The chemical problem at this site on a Lactobacillaceae tautomerase is its mixed surface. Prolines and other nonpolar side chains sit among acidic residues and exposed loop backbone, so a binder has to cover the greasy parts without leaving buried polar groups short of hydrogen-bond partners. The binder here is a nanobody (VHH). All structures and outcomes below are model predictions, and experiments could show something different.

Target sequence: MPLMKIDMVKGQYSPDEIKNLMQVSFDVAKETLSLPDRDRFQIVTQHEDYELCLQDVGLGYDRTKKALFFTVLSTPRPMPAKKAFTKQLVAALSEKAGVRPEDVIITFATNHAEDWSFGMGRNHFINGDL

Starting nanobody: QVQLQESGGGLVQPGGSLRLSCAASGFTFSNHSMSWVRQAPGEGREWVSAISPSGKYLYYADSVKGRFTIARDNVKNTLYLLMDSLKSDDTAVYYCARARPHFLAPEGFDIWGQGTQVTVSS

The predicted pose of the binder on its target:
Amino acid sequence: MPLMKIDMVKGQYSPDEIKNLMQVSFDVAKETLSLPDRDRFQIVTQHEDYELCLQDVGLGYDRTKKALFFTVLSTPRPMPAKKAFTKQLVAALSEKAGVRPEDVIITFATNHAEDWSFGMGRNHFINGDL
Amino acid sequence: QVQLQESGGGLVQPGGSLRLSCAASGFTFSNHSMSWVRQAPGEGREWVSAISPSGKYLYYADSVKGRFTIARDNVKNTLYLLMDSLKSDDTAVYYCARARPHFLAPEGFDIWGQGTQVTVSS
């Protein structure tokens, strides 16, 4: 953990661009959330245009069809770490993937150590496996 | 065996400074995020500050931001907390804590030191 879900409109990114988005976002998560090696879980979902509605919450931002919605599900993180992730993800996506800052939306969802199983029907954070 | 041992606490006047140290042994120090947590008399534990494994990212609670500085020396396996502009409400036992891999908040702190007393007296 964490699990990073990335929702986007189908056809806006090539497979190689999607792999790059996944790598860039993982690298940011690894540093700002202090993840060890081989702790990478990402799911990309591509939607038809009519299945994704991403408005601006009245902030005046101008979203394009290339907008990305990031959901990061993890055990609790201190607010300063989440702020660092948010700022650095937007900066890295802009620099390394050409994504407009106005097109990046981020939310965190919190669960706990007991909520994770990585296989074999074990609760790895509870059993002492991890 | 895995151990964390704090030192550097003491009595200080308001506006004064202290440097806390935490010596780590028995594990690969540079692989873990480290934190300072304090507990005032009759209170619960309060997370104070954290530092990433490499030392690149530093995190502070709002109550200490701008007054405290966290640092680490991955060669000497030592964590530090530089406390400036101390106030009476900074009086507490200060603990260093190791975060388990994958964790960054108290839920995942698996090794704690014995604590060092900091007293700010007018």

Numbering runs sequentially along each chain and follows no antibody scheme. At the start, the nanobody's CDR3 reaches target residues including M1, P36, P78 and F125, while CDR2 lies against target E31, T32, P80 and A81. Each variant is made from, and compared with, the current lead.

## Variant 1: H102W

The predicted effect of H102W on binding is negative. In CDR3, H102 rests against target P36, D39 and F125, hydrogen-bonds to D39, and bonds to R77 through its backbone. The tryptophan variant cannot be placed reliably, so its contacts are unknown, although the larger ring may simply not fit. The starting design remains the lead.

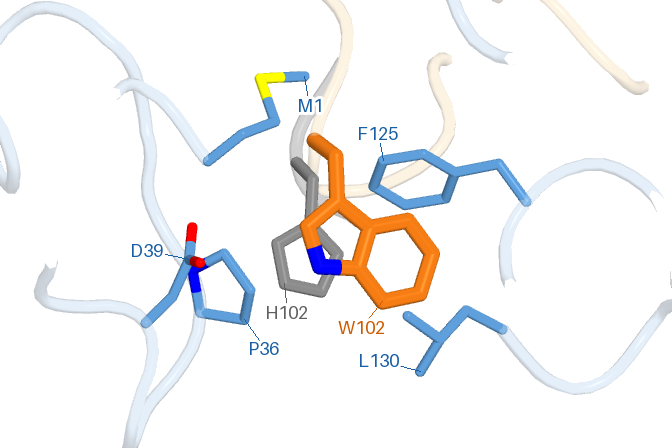
H102W near target P36, D39 and F125, with the old side chain in gray, the new one in orange and target residues in blue. Here and below, any dashes link polar atoms that lie close in one sampled model; the text follows the consensus of the predictions, so the two can differ.

## Variant 2: R100L+F103Y

Were the binder to take on R100L+F103Y, the expected result would be a large loss of binding. Both positions are in CDR3: R100 hydrogen-bonds to the backbone of target F125 and L130, and F103 nestles among target M1, T75, A113 and F125. A leucine side chain cannot donate hydrogen bonds, and tyrosine brings a hydroxyl into mostly nonpolar surroundings. Either could hurt, but with two mutations and no trustworthy pose, this variant cannot separate them. Neither is kept.

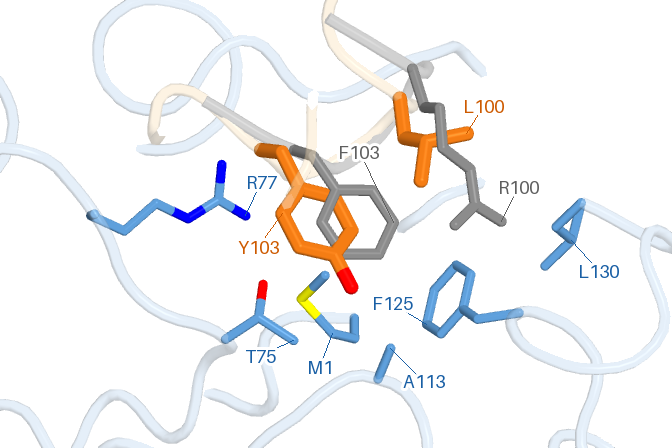
R100L+F103Y with target M1, T75, A113, F125 and L130.

## Variant 3: H102G

So here's the deal with H102G: it is predicted to bind far better. Glycine gives up the histidine's contacts with target P36, D39 and F125, keeps the backbone bond to R77, and adds a backbone-to-backbone bond with S34. Binder R100 now also leans on target F125, while binder S33 loses its bond to S34.

Since tryptophan fares worse here, a reasonable inference is that the position is cramped, and that a small, flexible residue lets CDR3 settle against the target. This becomes the current lead.

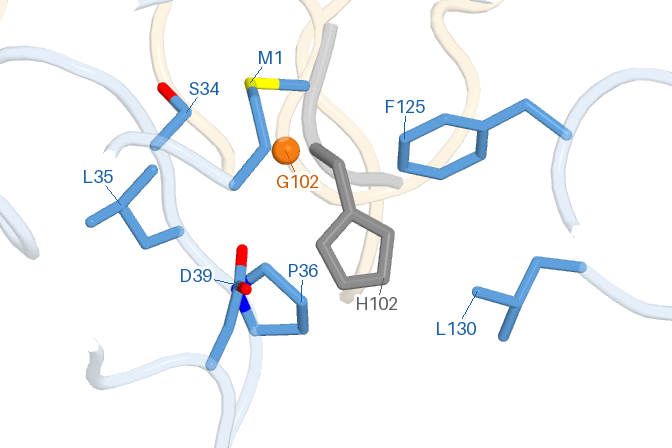
H102G with target S34, P36, D39 and F125.

## Variant 4: R100L

The computed effect of R100L alone on binding is strongly negative. Arginine's two backbone partners, target F125 and L130, are lost along with its packing against F125, and leucine only grazes L130. The position probably needs arginine's reach and its ability to donate hydrogen bonds to carbonyls. This loss could account for variant 2, leaving the effect of F103Y unknown. R100 stays.

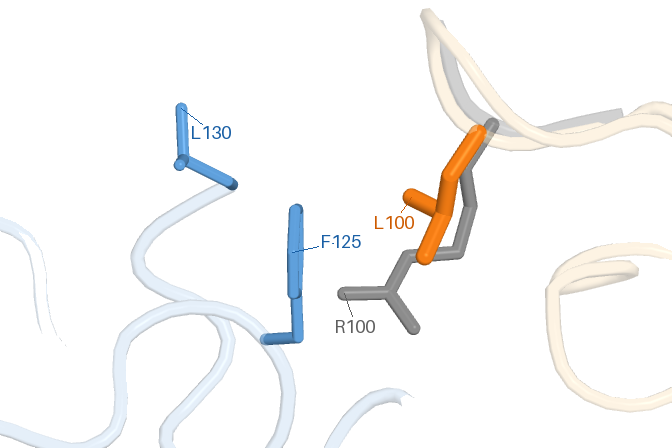
R100L beside target F125 and L130.

## Variant 5: R100H+F103P

Were the lead to carry R100H+F103P, predicted binding would fall sharply. No dependable pose emerges, so any explanation rests on general chemistry. Histidine is probably too short to reproduce arginine's bonds to the target backbone, while proline removes the aromatic ring at 103 and constrains the loop. Their shares of the loss are unknown, and both are dropped.

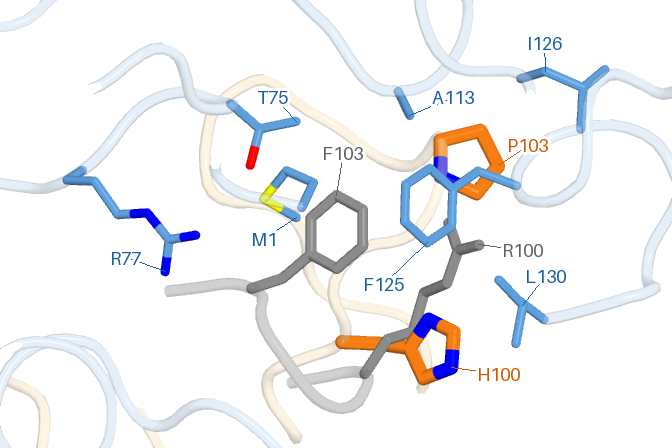
R100H+F103P laid onto the earlier design's pose, with target M1, T75, A113, F125 and L130.

## Variant 6: P53K+P106E

Here's the deal with P53K+P106E: it binds better in the model. In CDR2, P53 lies against target S34, whereas K53 hydrogen-bonds to the backbone of target L35. Position 106, in CDR3, makes no lasting contact as either residue. Elsewhere, binder Y57 picks up target Q88 and binder E107 loses its packing against target P76.

The new bond is a plausible contributor, but replacing two prolines also frees the backbone of two loops, so neither mutation can take sole credit. Both go into the current lead.

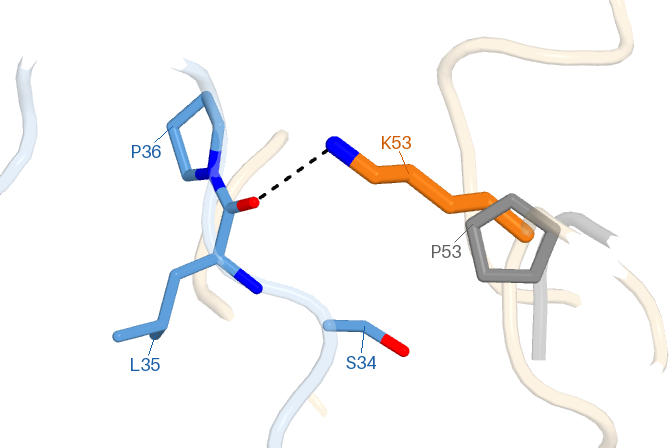
P53K beside target S34, L35 and P36.

## Variant 7: S33A+Y57F

The predicted effect of S33A+Y57F on binding is neutral. CDR1 residue 33 only brushes target S34 as either serine or alanine. In CDR2, F57 covers target E31, T32 and Q88 just as tyrosine does. Each mutation removes a hydroxyl that appears to be doing little, and the lead is unchanged.

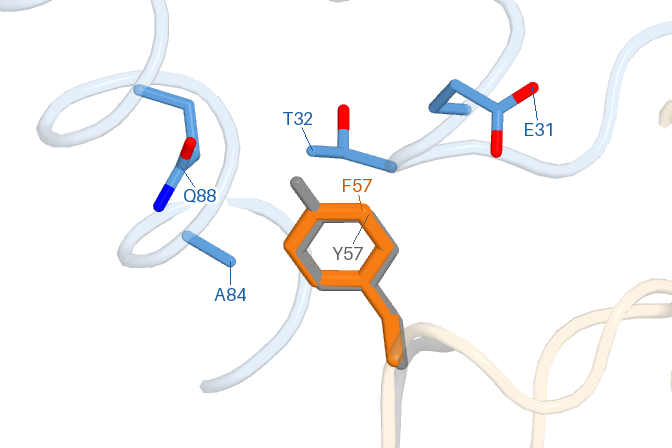
Y57F with target E31, T32, A84 and Q88.

## Variant 8: S52T

Were the binder to take on S52T, the result would be an improvement in predicted binding. This CDR2 serine hardly reaches target E31 and S34, whereas threonine sits against S34. Its neighbours gain hydrogen bonds too, from the K53 backbone to target S34 and from S54 to target E31. The extra methyl group may fill a small gap, and the branched side chain may steady the loop. T52 joins the current lead.

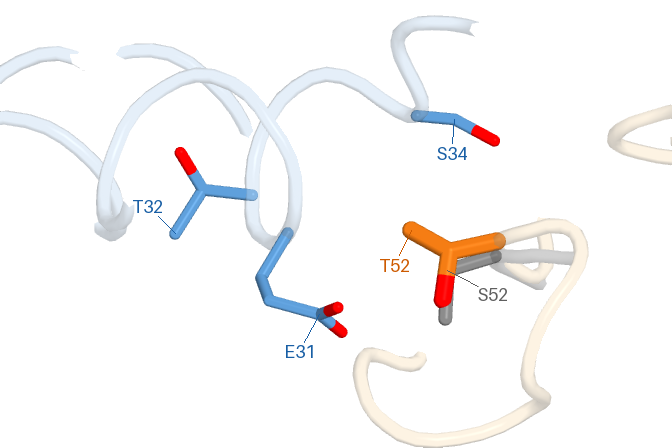
S52T with target E31, T32 and S34.

## Variant 9: F103Q+L104Y

The story with F103Q+L104Y is that it is expected to bind far worse. Of phenylalanine's partners, Q103 retains only target M1. Next door in CDR3, Y104 keeps leucine's packing against target L33 and P78, and adds hydrogen bonds to the backbone of T32, L33 and S34 and to the S34 side chain. Binder K56 gains contact with target E31, but T52 comes away from target S34 and R100 loses its bond to target F125.

Extra hydrogen bonds need not be a net gain, because polar groups must shed water to form them. Lost aromatic packing is a likely culprit, though neither mutation is tested alone. Both are left behind.

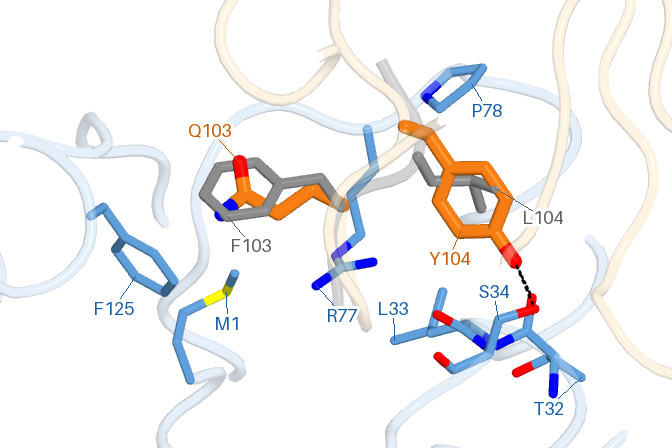
F103Q+L104Y with target M1, T32, L33, S34, P78 and F125.

## Variant 10: Y57S

The modelled effect of Y57S on binding is neutral. The ring's packing against target E31, T32 and Q88 disappears, but serine bonds to E31 through both its side chain and its backbone, and binder T52 bonds to E31 as well. The polar contacts seem to offset the lost packing. The lead keeps Y57.

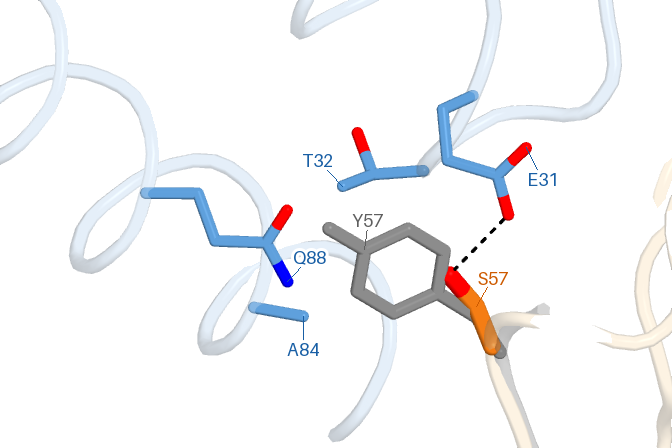
Y57S with target E31, T32, A84 and Q88.

## Variant 11: K53H

Were the lead to carry K53H, there would be essentially no change in predicted binding. Histidine keeps the backbone bond to target S34 and trades lysine's bond to L35 for packing and another hydrogen bond at S34. That looks like an even exchange, and K53 stays.

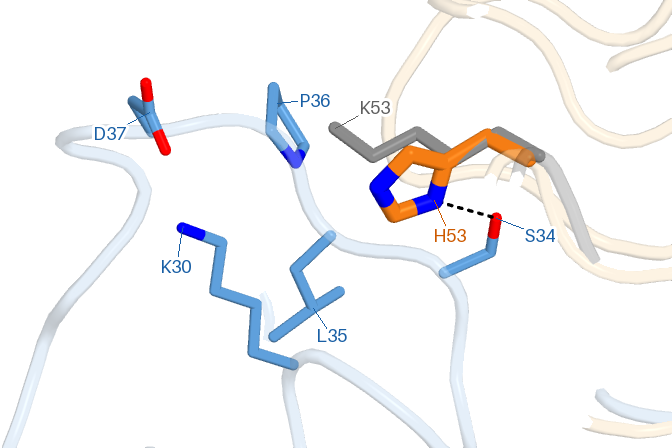
K53H with target S34, L35, P36 and D37.

## Variant 12: K56R

Here's the deal with K56R: it is predicted to bind about the same. Both residues are positively charged, and both merely skim target E31 from this CDR2 position, so arginine's extra hydrogen-bond donors apparently go unused. The mutation is not carried forward.

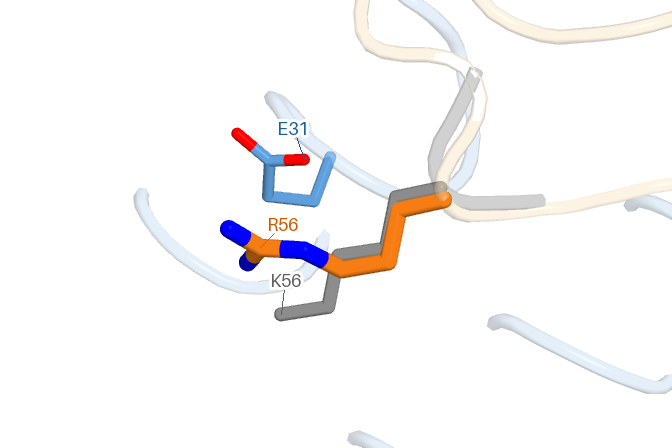
K56R beside target E31.

## Variant 13: Y59L

The expected effect of Y59L on binding is negative. This CDR2 tyrosine both hydrogen-bonds to the backbone of target T32 and lies across P80, A81 and A84. Leucine keeps only P80 and A81, which suggests that the ring's length and its hydroxyl help bridge these two helical stretches. Y59 stays.

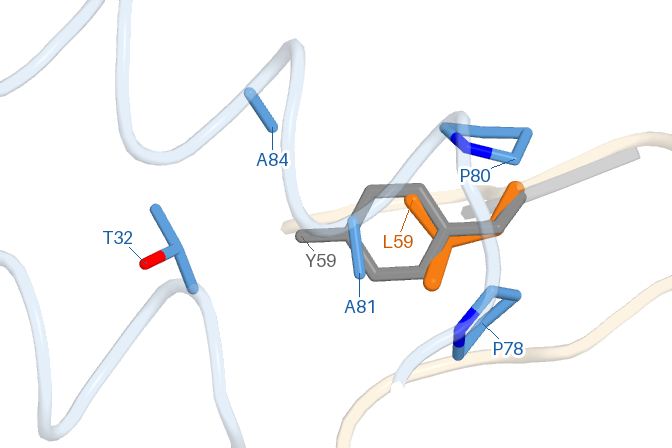
Y59L with target T32, P80, A81 and A84.

## Variant 14: E107D

Were the binder to take on E107D, computed binding would stay about level. In CDR3, E107 rests against target H112 and hydrogen-bonds to it and to the A113 backbone. Aspartate, one carbon shorter, loses these contacts and sits against target P76. The contacts do not explain why this costs so little. The lead retains E107.

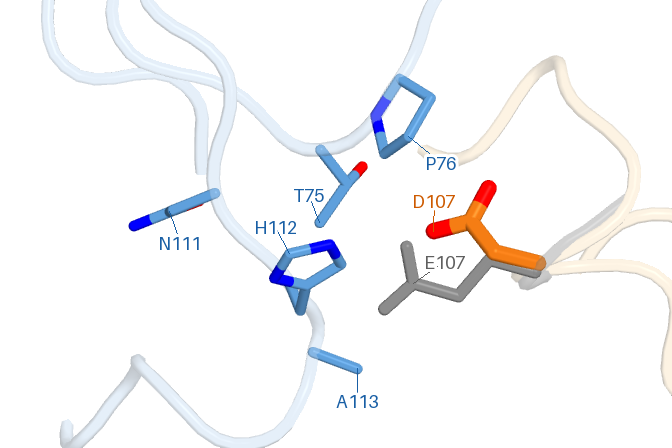
E107D with target P76, H112 and A113.

## Variant 15: S33A+A99H

As for S33A+A99H, it binds about the same in the model. Binder residue 33 again only brushes target S34, and CDR3 residue 99 has no stable target contact before or after. Binder E107 gains some packing against target A113, without evident benefit. Neither mutation is adopted.

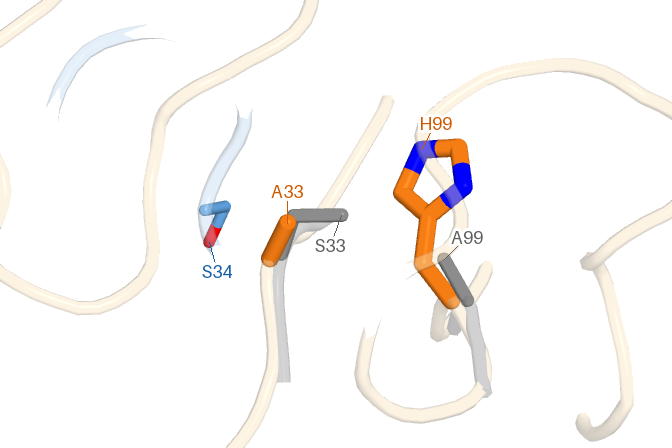
S33A+A99H with target S34.

## The resulting design

The best design overall is variant 8, which carries S52T+P53K+H102G+P106E. It is predicted to bind far better than the start, with a confidently modelled interface.

Final sequence: QVQLQESGGGLVQPGGSLRLSCAASGFTFSNHSMSWVRQAPGEGREWVSAITKSGKYLYYADSVKGRFTIARDNVKNTLYLLMDSLKSDDTAVYYCARARPGFLAEEGFDIWGQGTQVTVSS

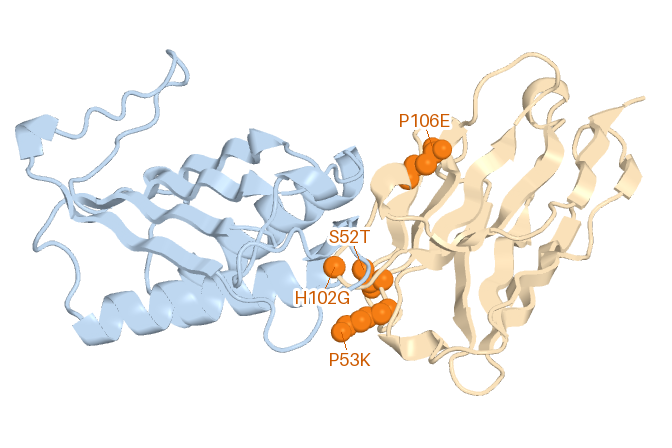
The final complex, with the target in pale blue, the binder in pale orange and side chains that differ from the start as orange spheres.

## What this target wants

In CDR3, the predictions favor arginine at 100 to reach the backbone of target F125 and L130, and glycine at 102, where histidine and especially tryptophan fare worse. They also favor keeping the nonpolar pair, with F103 against target M1, T75, A113 and F125, and L104 against L33 and P78, although the evidence there comes only from double mutations.

In CDR2, they favor threonine at 52 against target S34, and tyrosine at 59 spanning target T32 and P80 to A84. Lysine and histidine, both able to hydrogen-bond, do about equally well at 53, but the gain over proline is seen only together with P106E. Binder positions 33, 56, 57, 99 and 107 tolerate the substitutions tried.

The changes to avoid, by these predictions, are adding bulk at 102, shortening R100, replacing Y59 with leucine, and trading the nonpolar pair at 103 and 104 for more polar side chains.